Substitutions in a minibinder against UPF0201 protein NCS_11907

The binder covered a surface of the Nitrososphaerota protein UPF0201 NCS_11907 made of short helical stretches and loops. Nonpolar side chains and exposed backbone lay at its center, with charged residues around the rim.

Target sequence: MDELKIPNVVCKIEVYAAVNPSEDPDKVRLAVSHVILETDYQYKEGSIKATSNQLNSLVKIQETIKKHRTNKIYRRQMRFNTKGDTTWFYLNKQAAFVDVIAACEEAEESAMGPIKVILHSKDLDKVVDWLAPEMTE

Starting binder, 84 residues: SSKEESKEEKELEEYFEIIEEEFRSTLKRLRRLIKSIEEGEESGEDAREELEEIAEKLRMVIRMFELMKEEGQEMYIERLRRSQ

No assay was run: all structures and binding outcomes here are computed predictions. Each round was compared with the parent sequence, the best design up to that point. Substitutions were always in the binder, and target residues are identified as such.

Round 1. E49D/E52A/L67V shortened three side chains in the binder's second helix. Glu49 had lain against the target's Arg69, Thr70, Lys72 and Ile73, hydrogen-bonding to backbone there. Glu52 had touched target His68 and Thr70, and Leu67 had grazed target Val98. The combination was predicted to impair binding severely, and no reliable arrangement of the complex emerged. Aspartate may have been too short to reach the backbone, though any of the three could have been responsible.

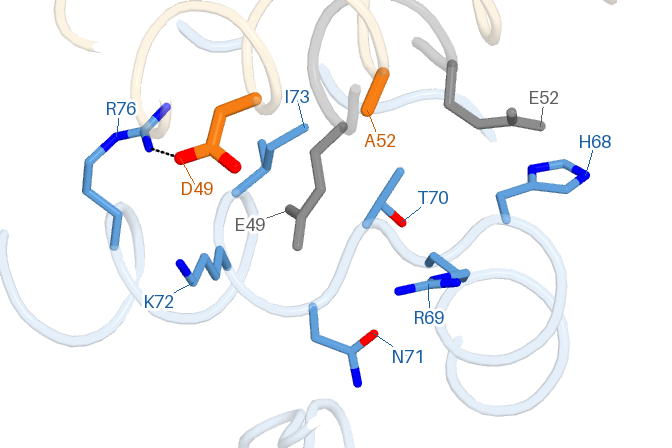
E49D and E52A beside target His68 to Ile73, with old side chains gray, new ones orange and target residues blue. Only one of the repeated predictions is pictured each time, with dashes for its possible hydrogen bonds; a bond that most other predictions lack is treated as absent in the text.

Round 2. R29M/R63W replaced arginines that had hydrogen-bonded to target backbone, Arg29 at Ala103 and Arg63 at Val98. Computed binding went down sharply, and the binder could not be placed with confidence. Losing both of these long, charged donors together may have been too costly.

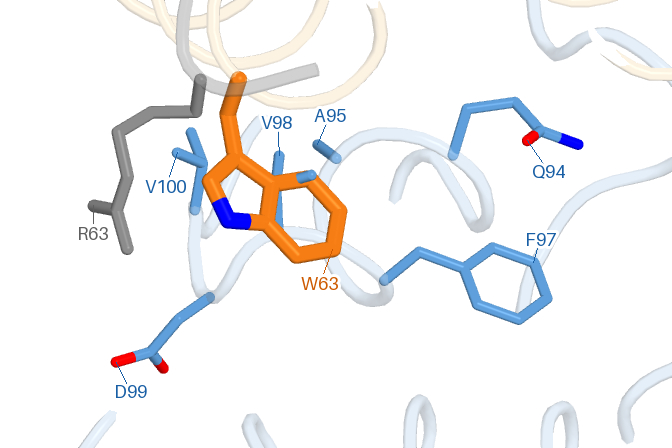
R63W, laid onto the parent's pose, near target Phe97 to Val100.

Round 3. In R48N/K57F, Arg48 had donated hydrogen bonds to the backbone of target His68 and Arg69, while Lys57 had only skimmed target Asn92, Ala102 and Glu109. The variant was predicted to bind far more weakly and had no dependable pose. Asparagine probably lacked arginine's reach, although the phenylalanine may also have fitted poorly.

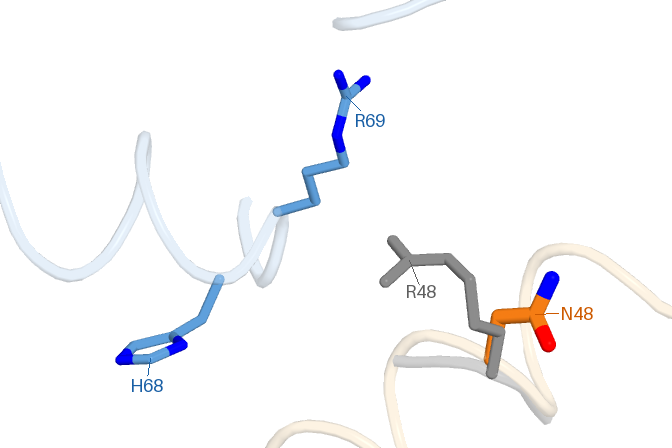
R48N next to target His68 and Arg69.

Round 4. E49Q/R59I altered Glu49, which had bonded to the backbone of target Lys72 and Ile73, and Arg59, which had brushed target Val100. The pair was predicted to improve binding and entered the parent sequence. Gln49 hydrogen-bonded to the backbone of target Arg69, Asn71 and Lys72, whereas Ile59 remained peripheral. Glutamine keeps glutamate's length but can donate as well as accept hydrogen bonds, which plausibly suited this backbone. Neither substitution was tested alone.

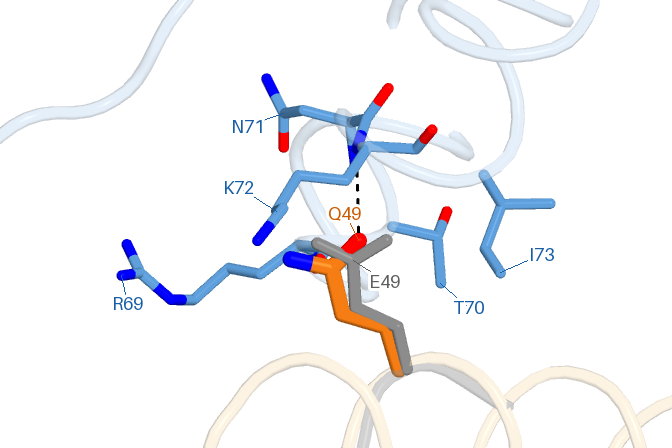
E49Q against target Arg69 to Ile73.

Round 5. E22N/R48N/E52Q changed three hydrogen-bonding residues. Glu22, in the first helix, had bonded to target Asn92 and the backbone of target Ala111. Arg48 had held target backbone, and Glu52 had bonded to target His68. The set was computed to be highly unfavorable, yielding no trustworthy complex. The shorter asparagines may have left their partners out of reach.

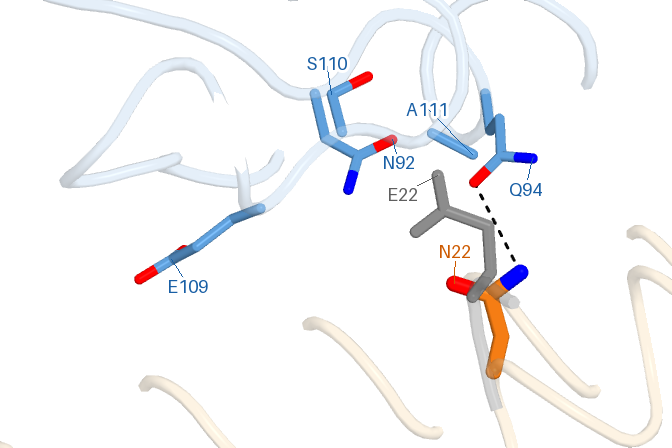
E22N near target Asn92, Gln94 and Ala111.

Round 6. E53D/E56Q/M60R ran along the second helix. Glu53 had touched target Thr70, Ile73 and Ala103, Glu56 had bonded to target His68, and Met60 had rested on target Gln94, Ala95 and Val98. Computed binding fell steeply, leaving the binder's position uncertain. A charged arginine in methionine's largely nonpolar site was one plausible cause.

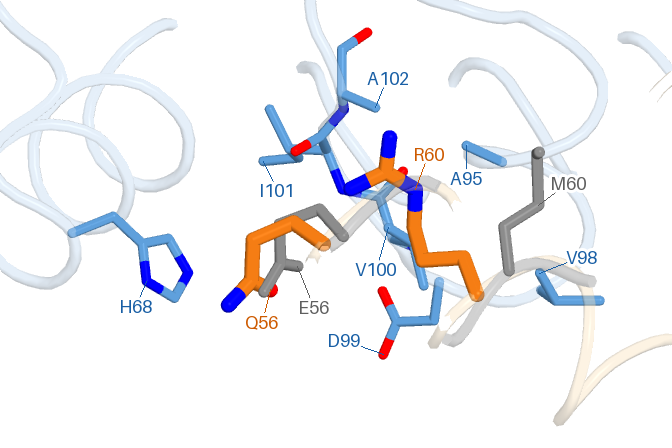
M60R and E56Q, laid onto the parent's pose, near target His68, Ala95, Val98 and Val100.

Round 7. R29F/E53Y/E71L replaced Arg29 and Glu53, both bonded to the backbone of target Ala103, and Glu71, which had no persistent target contact. Together they were predicted to impair binding greatly. Phe29 leaned on target Glu109, and Tyr53 bonded to that residue while touching target Ala103. Both bonds to the alanine's backbone were gone, and the first helix lost nonpolar contact with target Ala111, suggesting that the rings had displaced it.

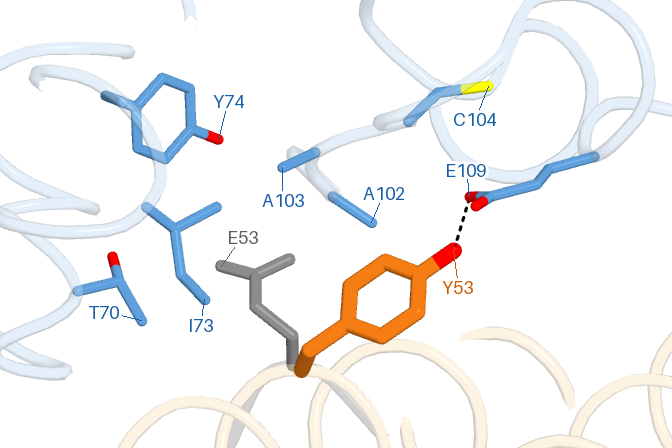
E53Y among target Thr70, Ile73, Ala103 and Glu109.

Round 8. R29K/E53Y/E71D revisited the same two partners of target Ala103 and the noncontacting Glu71. This version was predicted to bind more weakly than the parent sequence. Lys29 formed salt bridges with target Glu105 and Glu109, and Tyr53 hydrogen-bonded to both, but Met64 left target Val98. Lysine probably suited the acidic rim better than phenylalanine had, yet new polar contacts did not guarantee a predicted gain.

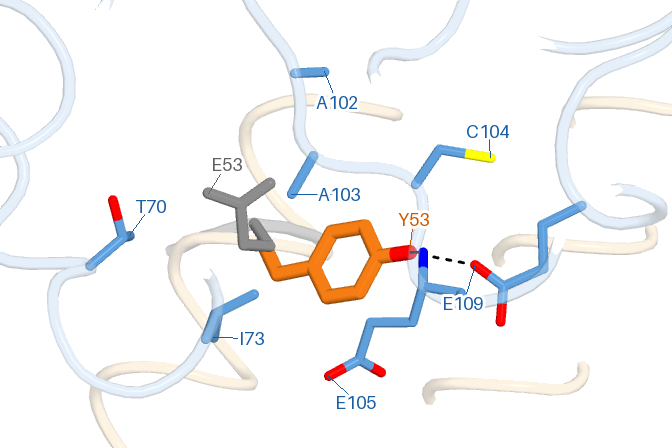
E53Y with target Ile73, Ala103, Glu105 and Glu109.

Round 9. E22Q/M60L made conservative changes to Glu22, the partner of target Asn92 and Ala111, and Met60, which had covered target Gln94, Ala95 and Val98. Computed binding dropped drastically, and no convincing pose was found. The first site may have needed a carboxylate, or the second an unbranched chain.

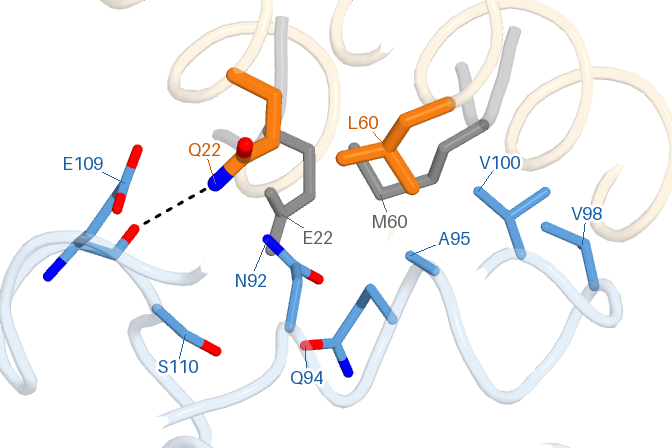
E22Q and M60L near target Asn92, Gln94, Ala95 and Val98.

Round 10. E14L/E53M/M64L involved both helices. Glu14 had grazed target Ser22, Glu53 had touched target Thr70, Ile73 and Ala103, and Met64 had met target Gln94 and Val98. The trio was computed to be favorable and was carried forward. Leu14 contacted target Ser22 and Met112, Met53 added target Ala102 to its position's neighbors, and Leu64 lay on target Phe97 and Val98. Binder Glu11 also gained a salt bridge to target Lys27. Better nonpolar coverage was the likely benefit, with flexible methionine perhaps fitting where glutamate had buried a charge, but the contributions could not be separated.

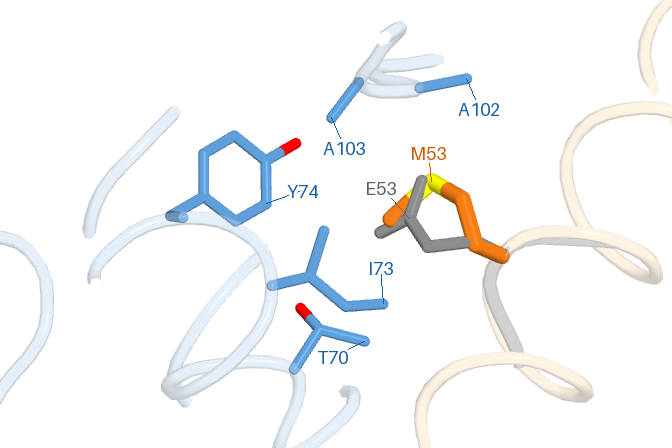
M53, from E53M, between target Thr70, Ile73, Ala102 and Ala103.

Round 11. I18V trimmed a side chain that had touched target Gln94, Ala111 and Met112. Computed binding was essentially unchanged, so Ile18 stayed. Valine kept its hold on target Gln94 and Ala111 but missed Met112, suggesting that this last contact was dispensable.

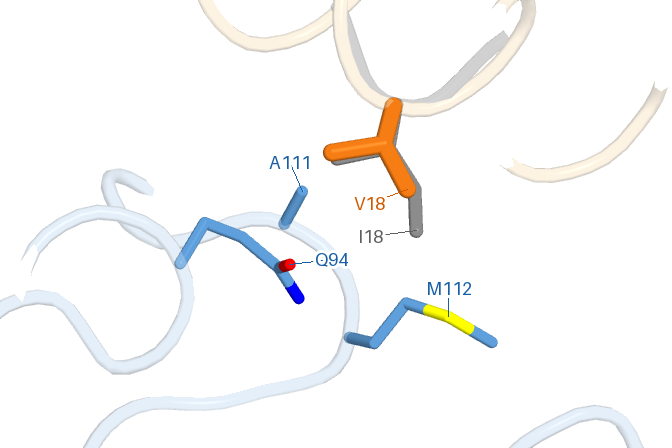
I18V facing target Gln94, Ala111 and Met112.

Round 12. E21F/R63Y replaced Glu21, which had rested against target Ala111, and Arg63, now bonded to the backbone of target Val98 and Asp99. The pair was computed to be about neutral and was not retained. Phe21 spread across target Glu109, Ser110 and Ala111, while Tyr63 touched target Val98 and Val100 without the backbone bonds. Gains and losses may have cancelled.

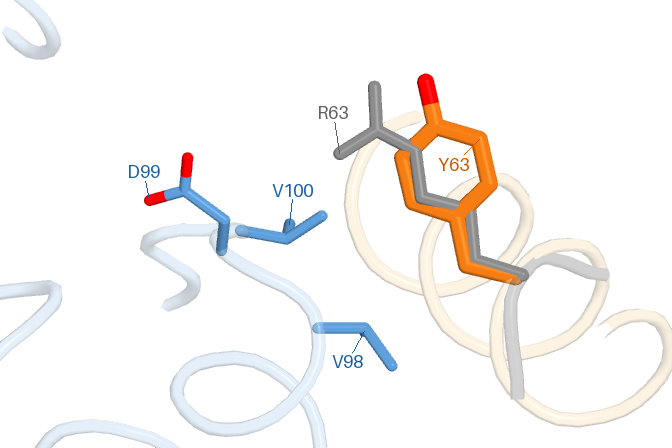
R63Y beside target Val98, Asp99 and Val100.

Round 13. L14Q/I59A changed Leu14, which had covered target Ser22 and Met112, and Ile59, at the fringe of target Val100. The variant was predicted to bind much more weakly. Gln14 only skimmed target Ser22, Ala59 made no lasting contact, and binder Glu11 lost target Lys27. The first helix may have loosened, or isoleucine may have mattered more than its slight contact implied.

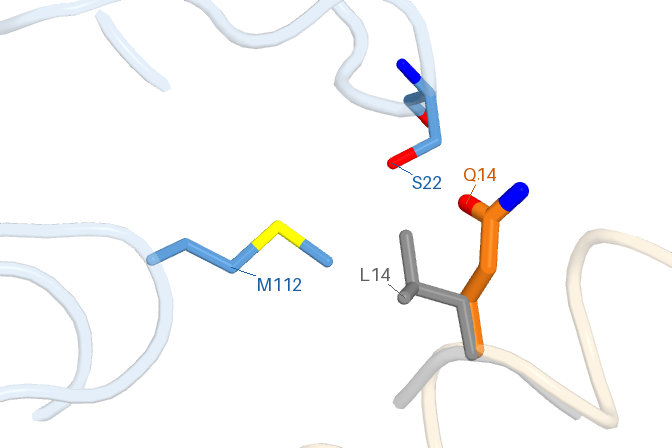
L14Q near target Ser22 and Met112.

Round 14. M60Y/M68F put aromatic rings in place of Met60, seated on target Gln94, Ala95, Val98 and Val100, and Met68, which had no regular target partner. Computed binding went down a long way. Tyr60 hydrogen-bonded to target Asn92 but left target Val98, and binder Glu11, Leu14 and Tyr15 all lost contacts. The rigid tyrosine may have shifted the binder, though Phe68 could have disturbed its fold without touching the target.

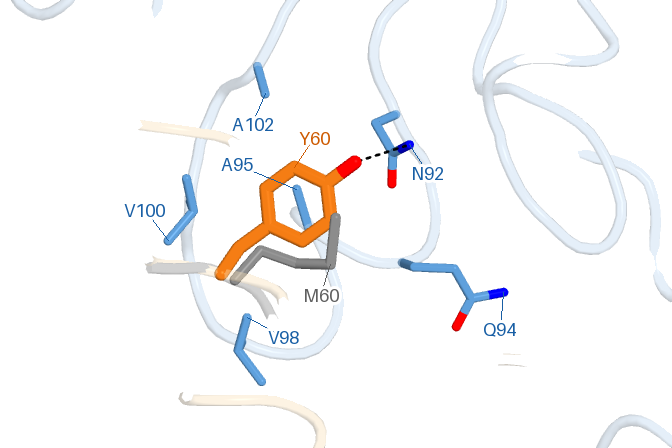
M60Y among target Asn92, Gln94, Ala95, Val98 and Val100.

Round 15. E22D/E71P shortened Glu22, still bonded to target Asn92 and Ala111, and replaced Glu71, which had brushed target Lys27. This was computed to be strongly unfavorable. Asp22 kept the charge but lost its hydrogen bonds, suggesting that length mattered. Proline, which made no sustained target contact, may also have distorted the second helix.

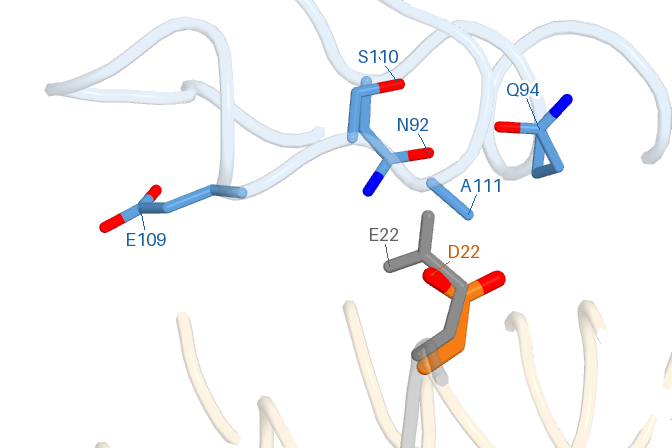
E22D near target Asn92, Gln94, Glu109 and Ala111.

Round 16. E21R/E45D/R48F altered Glu21 on target Ala111, Glu45 at the edge of target Arg69 and Met135, and Arg48 on the backbone of target His68 and Arg69. The set was predicted to impair binding. Arg21 bonded to the backbone of target Glu108 and Asp45 paired with target Lys72, but Phe48 hardly engaged, and binder Gln49 lost part of its grip. The missing backbone bonds probably outweighed the additions.

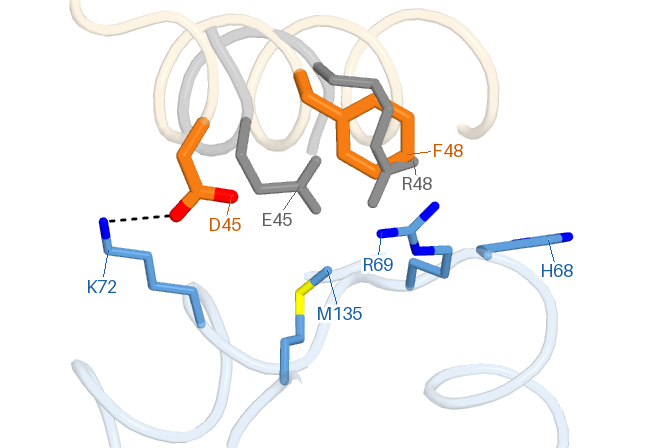
R48F and E45D near target His68, Arg69, Lys72 and Met135.

Round 17. L14F/Q49F/L67F placed phenylalanines where Leu14 had met target Ser22 and Met112, Gln49 had bonded to target backbone, and Leu67 had touched target Phe97. Computed binding declined dramatically, with no credible pose. Position 49 was a likely contributor, since a bulky ring could not replace glutamine's hydrogen bonds.

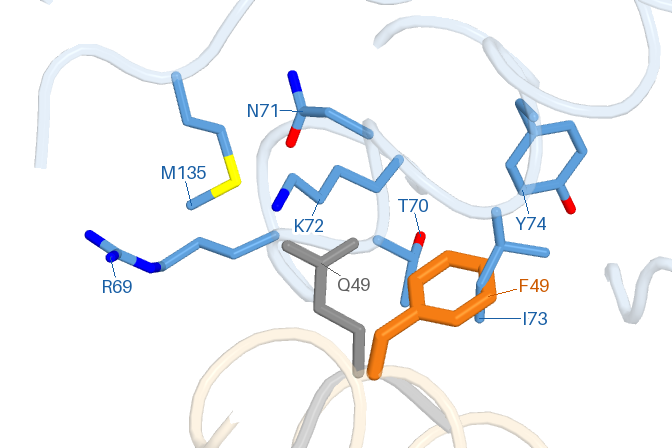
Q49F, laid onto the parent's pose, against target Arg69 to Tyr74.

Round 18. E56L replaced a glutamate that had hydrogen-bonded to target His68 and touched target Val100. The variant was predicted to bind more tightly and became the parent sequence. Leu56 contacted the same residues without the hydrogen bond. Elsewhere, binder Lys57 gained a salt bridge to target Glu109 and Arg29 regained target Ala103, while Leu14 lost its contacts. This substitution alone accounted for the gain, probably because leucine suited a spot between a ring and a valine better than a charge did.

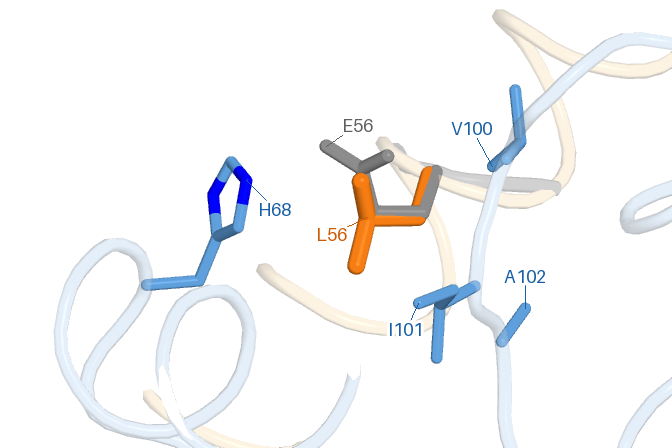
E56L with target His68 and Val100.

Round 19. L67W enlarged a residue that had lain on target Phe97 and Val98. Computed binding stayed about level, and Leu67 was kept. Trp67 retained target Phe97 and traded Val98 for target Lys27, so this edge apparently had room for a ring without rewarding it.

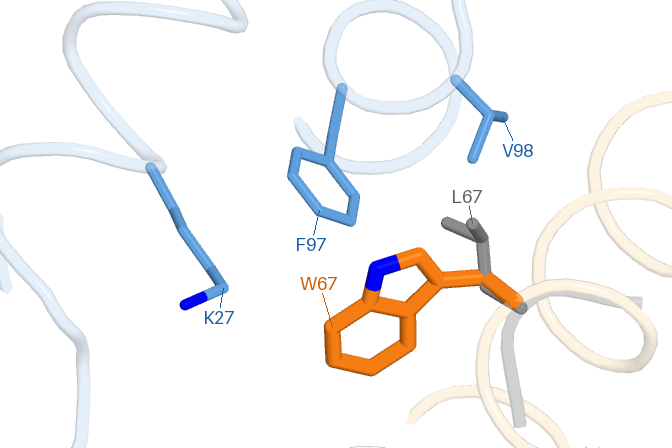
L67W near target Lys27, Phe97 and Val98.

The best design came from round 18 and carried E14L/E49Q/E53M/E56L/R59I/M64L. It was predicted to bind far more tightly than the starting binder, with a confidently modelled interface.

Final binder: SSKEESKEEKELELYFEIIEEEFRSTLKRLRRLIKSIEEGEESGEDARQELEMIALKLIMVIRLFELMKEEGQEMYIERLRRSQ

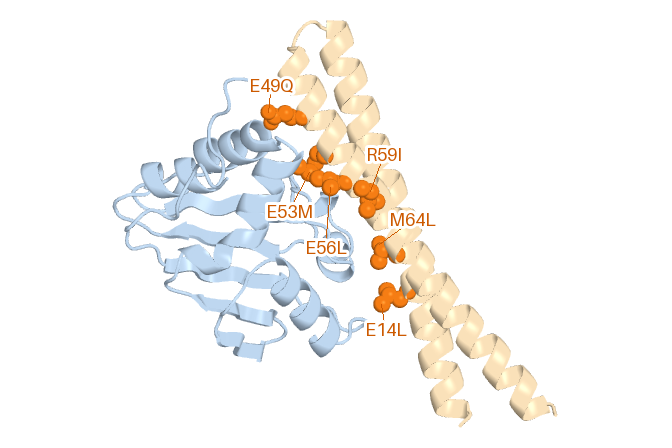
The final complex, with the target pale blue, the binder pale orange and side chains that differ from the start as orange spheres.

The predictions favored a nonpolar stripe along the binder's second helix: Met53 against target Ile73, Ala102 and Ala103, Leu56 against target His68 and Val100, Met60 over target Gln94, Ala95 and Val98, and leucines at 64 and 67 on the target's Phe97 and Val98 patch. In the first helix, either isoleucine or valine served at 18.

Around that stripe, they favored polar side chains long enough to reach target backbone: Glu22 to target Ala111, as well as the Asn92 side chain, Arg48 to target Arg69, and Gln49 to target Arg69, Asn71 and Lys72. Basic residues at 29, 32 and 57 complemented the target's acidic Glu105 and Glu109. Positions 21, 63 and 67 could accommodate some aromatic rings, without predicted benefit.

The predictions argued against shortening the polar residues at 22, 48 and 49, and against placing rings at 48, 49, 53 or 60. Every variant that replaced Glu22, Arg48 or Met60 lost computed binding. Those substitutions always came with others, so the warnings rest on recurring patterns rather than isolated tests.